# Side-chain replacements in a minibinder against glycine cleavage system H protein

The target is the glycine cleavage system H protein of Clavibacter sepedonicus. The site spans glutamate-rich strands, their adjoining loops and a largely nonpolar patch beside a helix.

Target sequence: MTDQTSLQYTAEHEWVLIDGDVATVGITSYAADKLGDVVFVELPAVGDELAGGSVVGEIESTKSVGELFAPIDGTVTEVNDDVVASPDLVNSDPFGAGWLVKVRFEALPTLLSHDEYVALVGE

Starting minibinder, 68 residues: LRFYSKEESRAFYPRAEALSIRLTPDISSLEEARRRFRRLIRAAKDEEENRLLQKAYRLFRRRFIANQ

This is the structural model for those sequences.
């Protein structure tokens, strides 16, 4: 869906696509690879209010579980039903079809650029 | 993401589920659940209780949506 270099990121391996007052959120390929084969995705519901930095969902693989952090304060406007039905989309297309939620926000926090995120995971 | 083992998940899940059931006997809407759990999470004494309450909310949400 989106050029990775145009995305913003958290230190917790979530990516964020900003379009006006809506943020689309997913996890990076680094996180998906670290999890392994994803078999279950639990997302917040439309209308849920998220606090940036809080755990709002869960991604389970054959090897481990990842607690999903909200990257931004806001209200969930959409959840990706396709990824709940087919969790392997998180592995096969993490930046596209594997997106997780859309959040309407008022204040954009300081997030990492692509270069900053790449530097982080290289450590 | 915060990564944790399947063993940790197995121990954690039943505790959160018990909380979810115990804390929601009278809730009939997601809006009411959101308000109740937000208040409880804000008052959590430590990070473990915070995690349990957040998971309990998500478990309630799943049950609520499945029963609609």
């Amino acid at each position: 869906m989106t050029d990775q270099t145009s995305l913003q990121y958290t230190a917790e391996h979530e990516w964020v696509l900003i379009d006006g007052d809506v943020a689309t959120v997913g996890i990076t390929s680094y996180a998906a690879d670290k999890l392994g084969d994803v078999v279950f995705v639990e997302l917040p519901a439309v209308g849920d209010e998220l606090a940036g930095g809080s755990v709002v969902g869960e991604i389970e693989s054959t090897k481990s579980v990842g607690e999903l952090f909200a990257p931004i304060d806001g209200t969930v406007t959409e959840v990706n039903d396709d990824v709940v039905a087919s969790p392997d989309l998180v592995n096969s297309d993490p930046f596209g079809a594997g997106w997780l939620v859309k959040v309407r926000f008022e204040a954009l926090p300081t997030l990492l650029s692509h270069d900053e995120y790449v530097a982080l995971v290289g450590e | 993401l915060r990564f944790y083992s399947k063993e940790e998940s197995r121990a954690f899940y039943p505790r959160a589920e018990a909380l979810s059931i115990r804390l929601t006997p009278d809730i009939s809407s997601l809006e009411e659940a959101r308000r109740r759990f937000r208040r409880l999470i804000r008052a959590a004494k430590d990070e473990e209780e915070n995690r349990l309450l957040q998971k309990a909310y998500r478990l309630f949400r799943r049950r609520f949506i499945a029963n609609q």

Nothing here is measured experimentally: all structures and binding effects are computational predictions.

Initially, binder L1 and F3 rest on the patch around target L35, while binder R2 and Y4 form a short strand that pairs with the backbone of target E67 and V65. Binder helix 1 begins beside target K63. Helices 2 and 3 present basic side chains to target E42, D48, E49, E58 and E67. Each mutant is compared with the parent, the best design at that point.

## L1->Y/R51->Q

The L1->Y/R51->Q mutant is predicted to bind worse. In the parent, the N-terminal leucine nestles among target I27, L35, G66 and L68, and binder R51 on helix 3 forms a salt bridge with target E67. The mutant cannot be placed reliably, so crowding by tyrosine and loss of charge are only possible explanations.

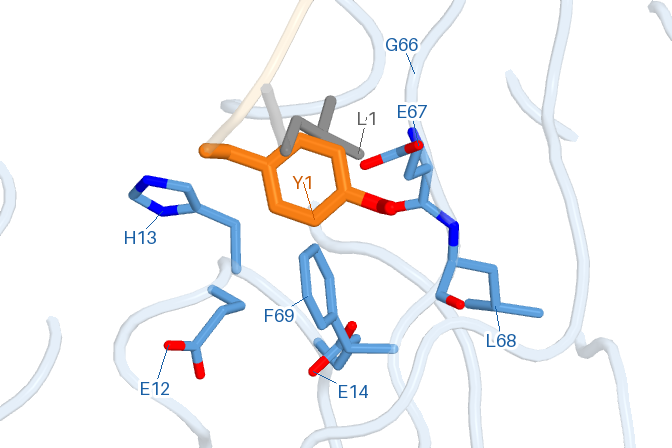
L1->Y near target E12, E14 and L68, with the old binder overlaid on the new pose; the old side chain is gray, the new one orange and target residues blue. Dashes in these pictures mark polar contacts in a single prediction; the text follows the consensus of the predictions, so the two can differ.

## L1->Y/Y4->L

Predicted binding is weaker with L1->Y/Y4->L. The parent's Y4 pairs with the backbone of target V65 and leans against target E67. Again, no dependable pose emerges. Suspicion falls on the shared L1->Y replacement, although it is never made alone. The starting design remains the parent.

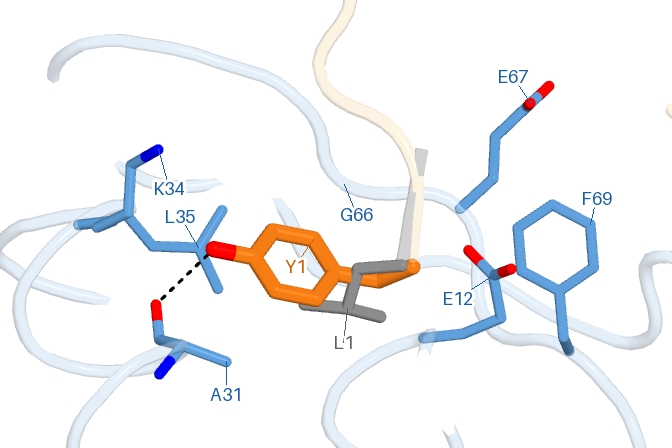
L1->Y with target E12, A31, K34, L35 and F69.

## K6->L/S9->Y

K6->L/S9->Y, on helix 1, is predicted to boost binding. Binder position 6 gives up its salt bridge to target E60 but stays against target K63 and S64. Where binder S9 only grazes target V65, tyrosine reaches far enough to cover it and hydrogen-bond to target E58. That added surface plausibly outweighs the lost charge pair. Both replacements are carried forward.

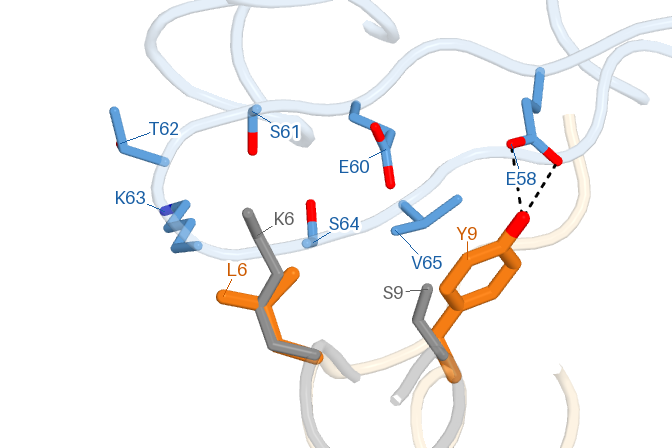
K6->L/S9->Y with target E58, E60, K63, S64 and V65.

## L6->K/Y9->T/E32->A

L6->K/Y9->T/E32->A is predicted to diminish binding. Lysine recovers the salt bridge to target E60, but threonine loses target E58 and scarcely reaches target V65. Binder position 32 has no lasting target contact in either form. This suggests that the tyrosine matters more than the lysine's charge, and the parent stays.

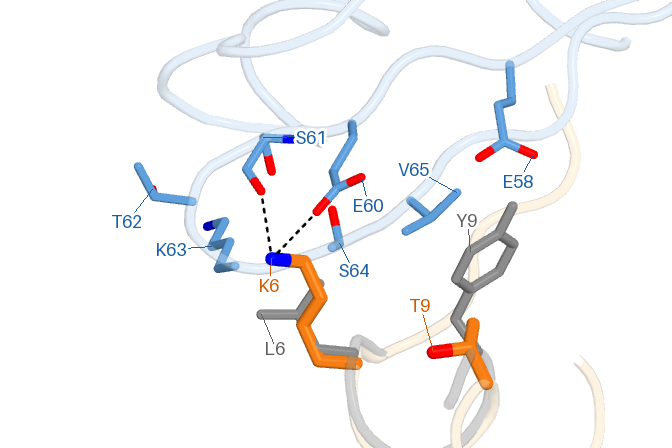
L6->K/Y9->T beside target E58, E60, S61 and V65.

## L53->Y/Q54->S

With L53->Y/Q54->S on helix 3, predicted binding is much stronger. In this parent, Q54 only brushes the target, whereas serine sits against target V55 and hydrogen-bonds to its backbone. Binder N50 also gains a hydrogen bond to target S54. A shorter side chain may let the helix settle closer, though binder Y53, which makes no steady contact, could help indirectly. This mutant becomes the parent.

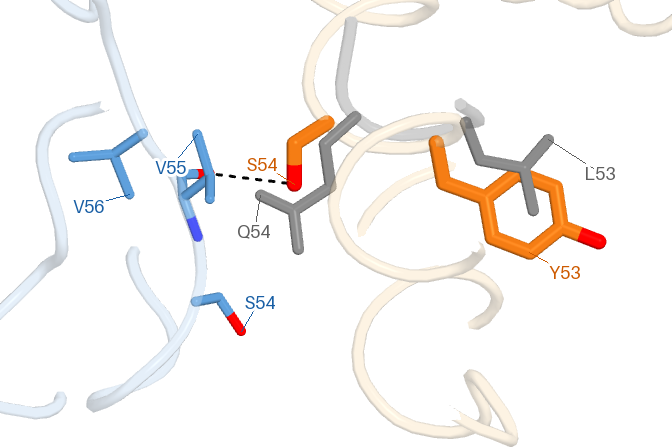
L53->Y/Q54->S with target S54, V55 and V56.

## Y13->L/I21->R/N50->E

The Y13->L/I21->R/N50->E mutant is predicted to bind far worse. Binder positions 13 and 21 on helix 1 stay out of contact. Binder N50 hydrogen-bonds to target S54 and the backbone of target V55, and glutamate keeps neither bond. It lacks the amide's donor group and brings negative charge toward an acidic surface, making it the likeliest cause.

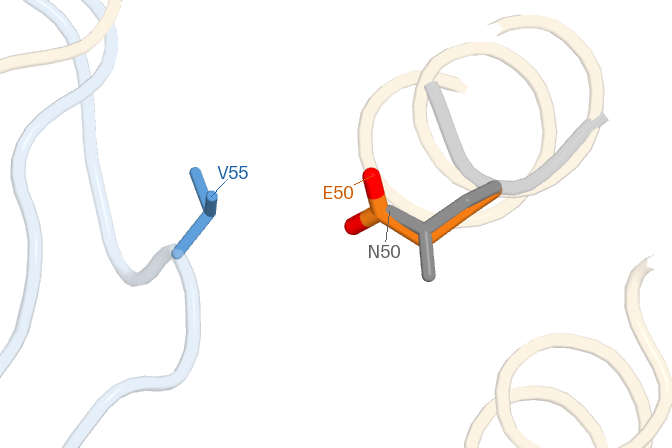
N50->E near target V55, with the old binder overlaid on the new pose.

## T24->S/S28->R/N50->E

T24->S/S28->R/N50->E is predicted to weaken binding sharply. Neither binder position 24 on helix 1 nor loop position 28 engages the target, and E50 again loses the asparagine's hydrogen bonds. A similar drop with different companions strengthens the case against glutamate here. The parent is unchanged.

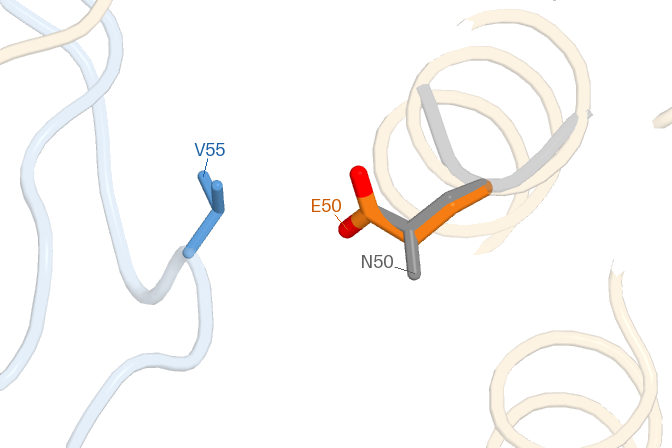
N50->E beside target V55, with the old binder superimposed on the new pose.

## Y13->L/P25->A/L59->I

Y13->L/P25->A/L59->I is predicted to strengthen binding. These binder positions lie on helix 1, a loop and helix 3, and none holds a target contact before or after, so the contacts do not explain the gain. All three replacements are carried forward. The result also makes Y13->L a less likely cause of the earlier loss alongside N50->E.

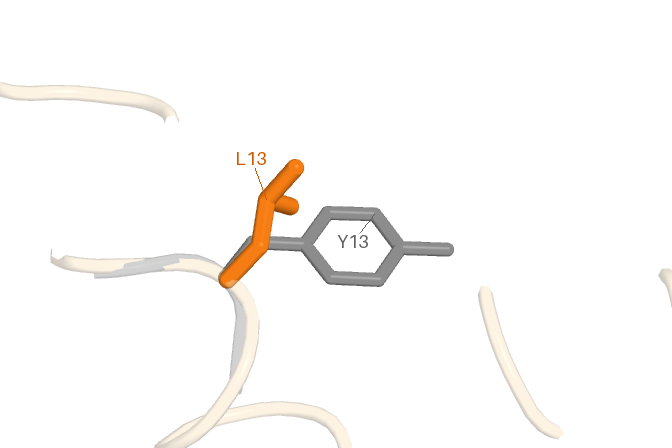
Y13->L, with no target residue near enough to draw.

## N50->Y/R61->L/R62->K

Predicted binding is much weaker for N50->Y/R61->L/R62->K, all on helix 3. Tyrosine keeps the bond to the backbone of target V55 but loses target S54. Binder R61 bonds to the backbone of target L43, lies along target P44 and A45, and pairs with target D48; leucine hardly reaches this region. Binder K62 preserves the salt bridge to target E42, so positions 61 and 50 probably account for the loss.

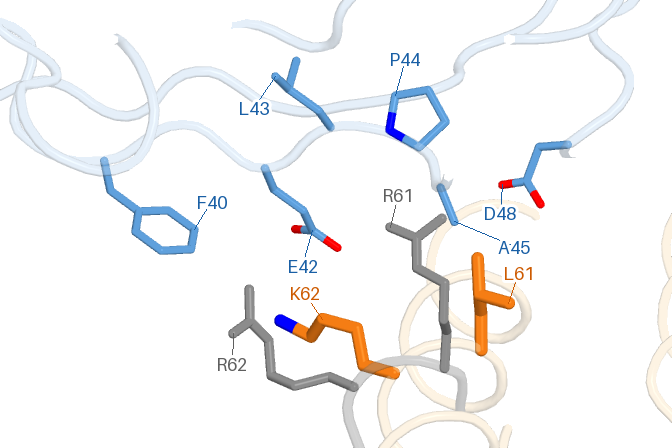
R61->L/R62->K with target E42, L43, P44, A45 and D48.

## R38->L/R51->A

R38->L/R51->A leaves predicted binding about the same. On helix 2, leucine still touches target E49 but cannot form the arginine's salt bridge. Alanine gives up the salt bridge to target E67, while binder R2 gains one there, which may compensate. These two arginines appear dispensable, but the mutant is not adopted.

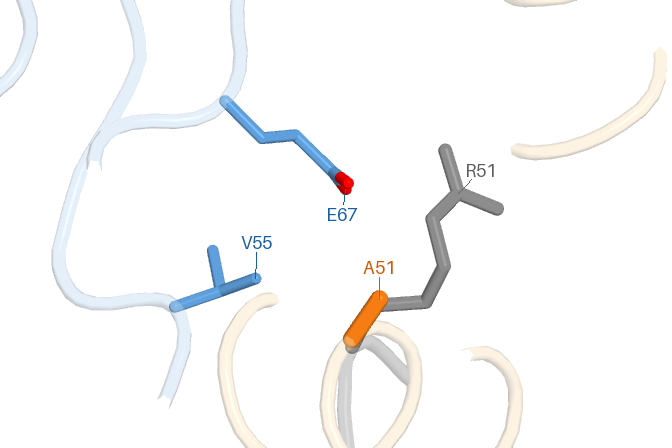
R51->A with target V55 and E67.

## R51->V/K55->Y/R58->H

The R51->V/K55->Y/R58->H mutant is predicted to bind much worse. It strips helix 3 of the basic residues that pair with target E67, E42 and E58, and its placement on the target is uncertain. Since the preceding mutant tolerates losing binder R51, the charges of binder K55 and R58 seem the more important losses.

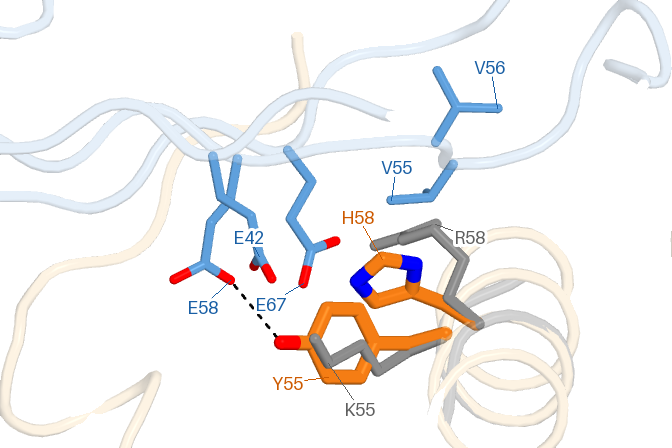
K55->Y/R58->H near target E42, V56 and E58, with the old binder overlaid on the new pose.

## K55->R/Y57->I

K55->R/Y57->I is predicted to diminish binding greatly. In the parent, K55 bridges target E42 and E58, and Y57 lies against target D48 and hydrogen-bonds to it. Isoleucine cannot make that bond, and arginine keeps the charge but changes the shape. Without a trustworthy pose for the mutant, either could be responsible.

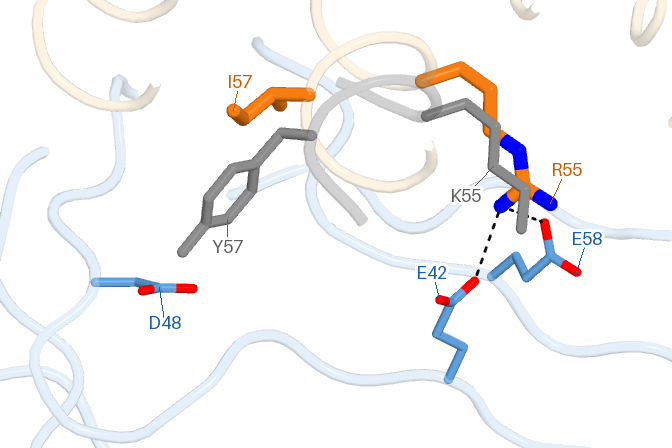
K55->R/Y57->I with target E42, D48 and E58.

## L1->W/F3->L

With L1->W/F3->L, predicted binding is far weaker. Tryptophan retains the backbone pairing with target E12 but leaves target I27 and L68, spreading instead toward target H13, A31, K34 and F69. Binder L3 keeps only target L35 from the phenylalanine's patch. The large ring may fit poorly in the recess that L1 fills, and its broader reach does not rescue the pair.

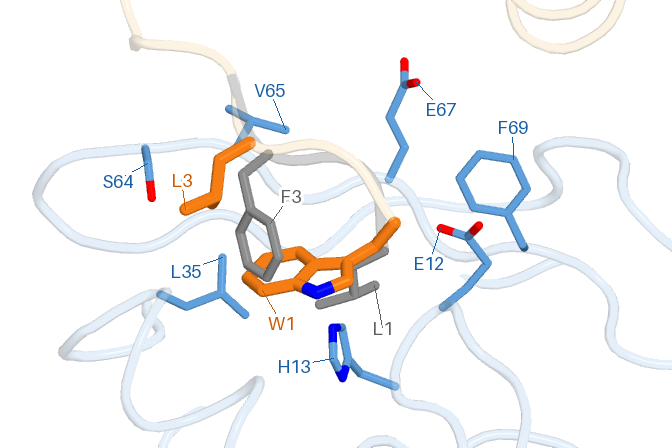
L1->W/F3->L among target E12, H13, L35 and F69.

## S5->Q/R61->E

S5->Q/R61->E is predicted to weaken binding severely. Binder loop position 5 just skims target K63 with either side chain. Glutamate at binder position 61 loses the arginine's interactions and puts a negative charge next to target D48. Turning attraction into repulsion is the probable cause.

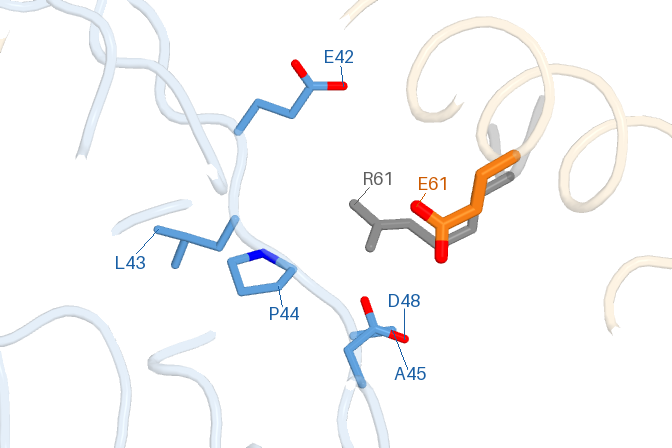
R61->E with target L43, P44, A45 and D48.

## L6->Y/R61->Y

The L6->Y/R61->Y mutant is predicted to bind worse. Binder Y6 stays against target K63 and S64 and adds a hydrogen bond to the backbone of target S61. Binder Y61 rests on target A45 but loses the links to target L43 and D48. The drop is smaller than in the mutants carrying L61 or E61, perhaps because the ring retains some packing or Y6 compensates.

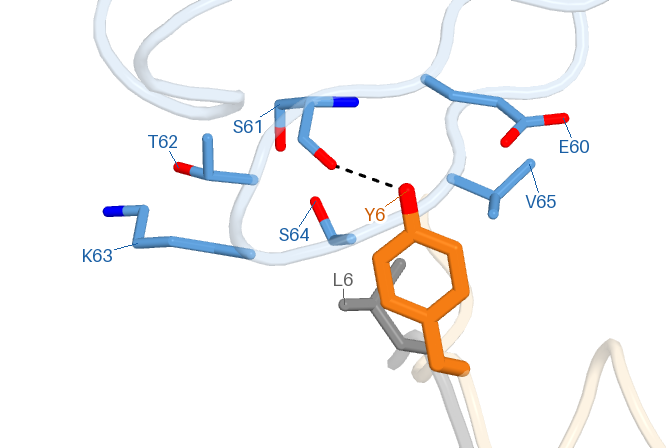
L6->Y beside target S61, K63, S64 and V65.

## Y4->H/F12->R/R34->H

Predicted binding is much weaker with Y4->H/F12->R/R34->H. Binder H4 preserves the strand pairing with target V65 but no longer leans on target E67, and position 12 on helix 1 loses only a marginal contact. On helix 2, H34 loses target G47 and the salt bridge to target D48, while binder R38 separates from target E49. Loosening of that helix may explain much of the drop.

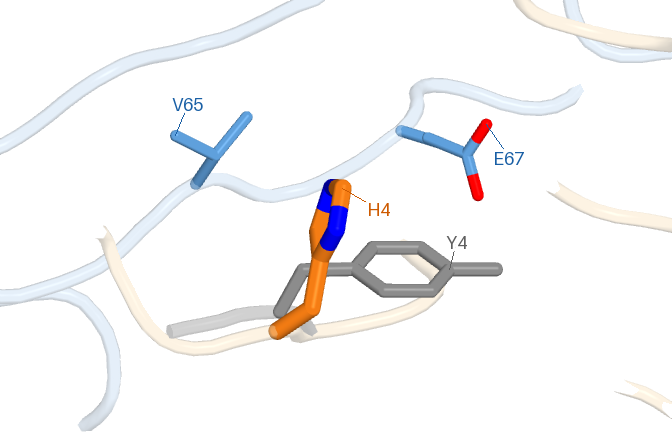
Y4->H with target V65 and E67.

## L1->H/R58->M/R61->Y

L1->H/R58->M/R61->Y is predicted to diminish binding steeply. A polar ring replaces the leucine in the nonpolar recess, and helix 3 loses arginines that pair with target E42, E58 and D48. The modelled pose is unreliable, and the effects cannot be separated.

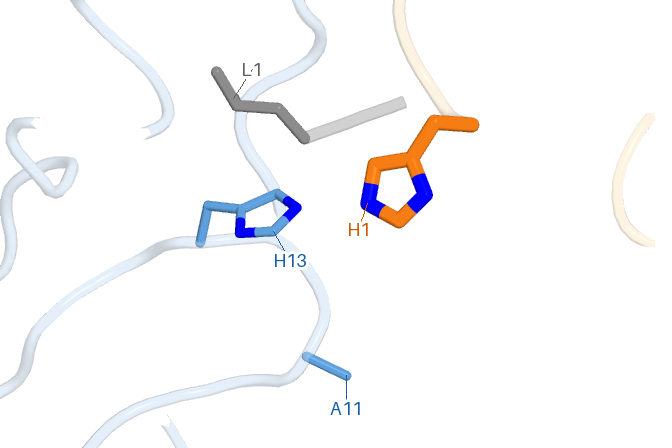
L1->H near target A11 and H13, with the old binder superimposed on the new pose.

## R34->L/E47->V

The R34->L/E47->V mutant is predicted to bind far worse. Leucine still touches target D48 but offers it no countercharge and loses target G47. On helix 3, valine gives up only a glancing contact with target F69. Together with the R34->H mutant, this points toward the arginine's salt bridge, though neither isolates it.

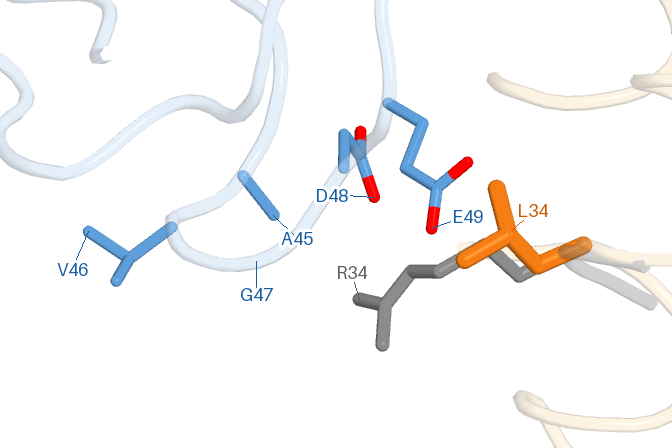
R34->L with target G47, D48 and E49.

## Y9->S/L13->Y

Y9->S/L13->Y, which restores two starting residues, is predicted to weaken binding greatly. Serine loses the tyrosine's hydrogen bond to target E58 and nearly all its packing, while binder position 13 remains out of contact. Binder R58 and R62 also lose salt bridges to target E58 and E42, respectively, so Y9 may help steady the neighbouring interface. The parent is retained.

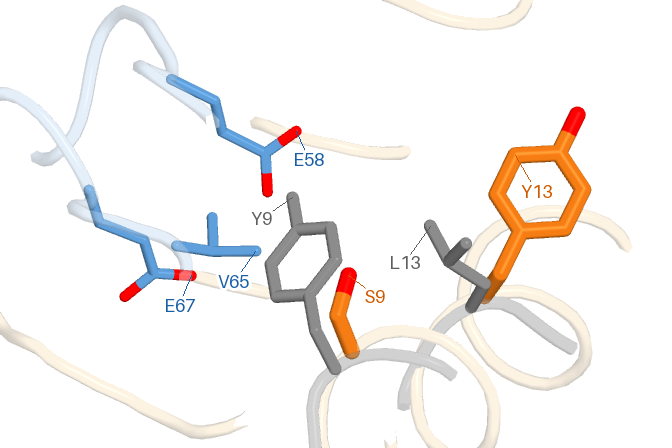
Y9->S/L13->Y with target E58, V65 and E67.

## The resulting design

The best design overall carries K6->L/S9->Y/Y13->L/P25->A/L53->Y/Q54->S/L59->I. It is predicted to bind far better than the starting minibinder, and its interface is modelled with confidence.

Final sequence: LRFYSLEEYRAFLPRAEALSIRLTADISSLEEARRRFRRLIRAAKDEEENRLYSKAYRIFRRRFIANQ

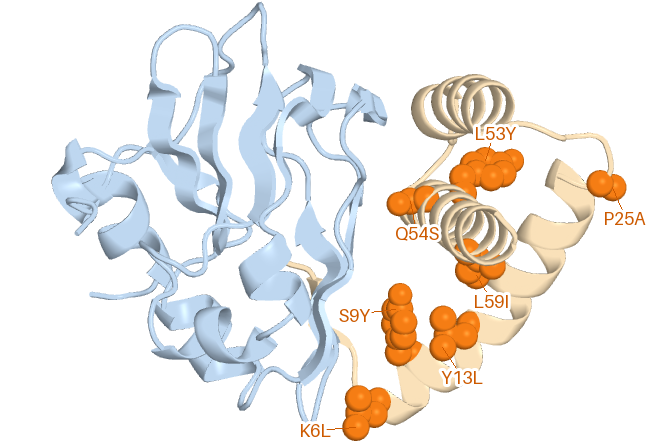
The whole final complex, with the target pale blue, the binder pale orange and side chains that differ from the start as orange spheres.

## What this target wants from a binder

The predictions favor a binder that combines a nonpolar anchor, a paired strand and well-placed positive charges. Because every mutant combines replacements, the roles of individual positions remain inferences.

At the binder's N-terminus, they favor leucine at 1 and phenylalanine at 3 for the patch around target L35, with positions 2 and 4 pairing along the target strand. On helix 1, tyrosine at 9 offers both a ring to cover target V65 and a hydroxyl for target E58. On helix 3, small neutral polar residues, N50 and S54, suit the close approach to the loop around target V55.

The favored charges are specific. Binder R34 and R61, supported by Y57, converge on target D48, while binder K55 and R58 engage target E42 and E58. Either arginine or lysine at binder position 62 reaches target E42, and binder R38 and R51 can be replaced together with little predicted effect.

The predictions argue against aromatic rings at binder position 1, short side chains at 9, acidic residues at 50 or 61, and removal of the positive charges at 34, 55, 58 and 61.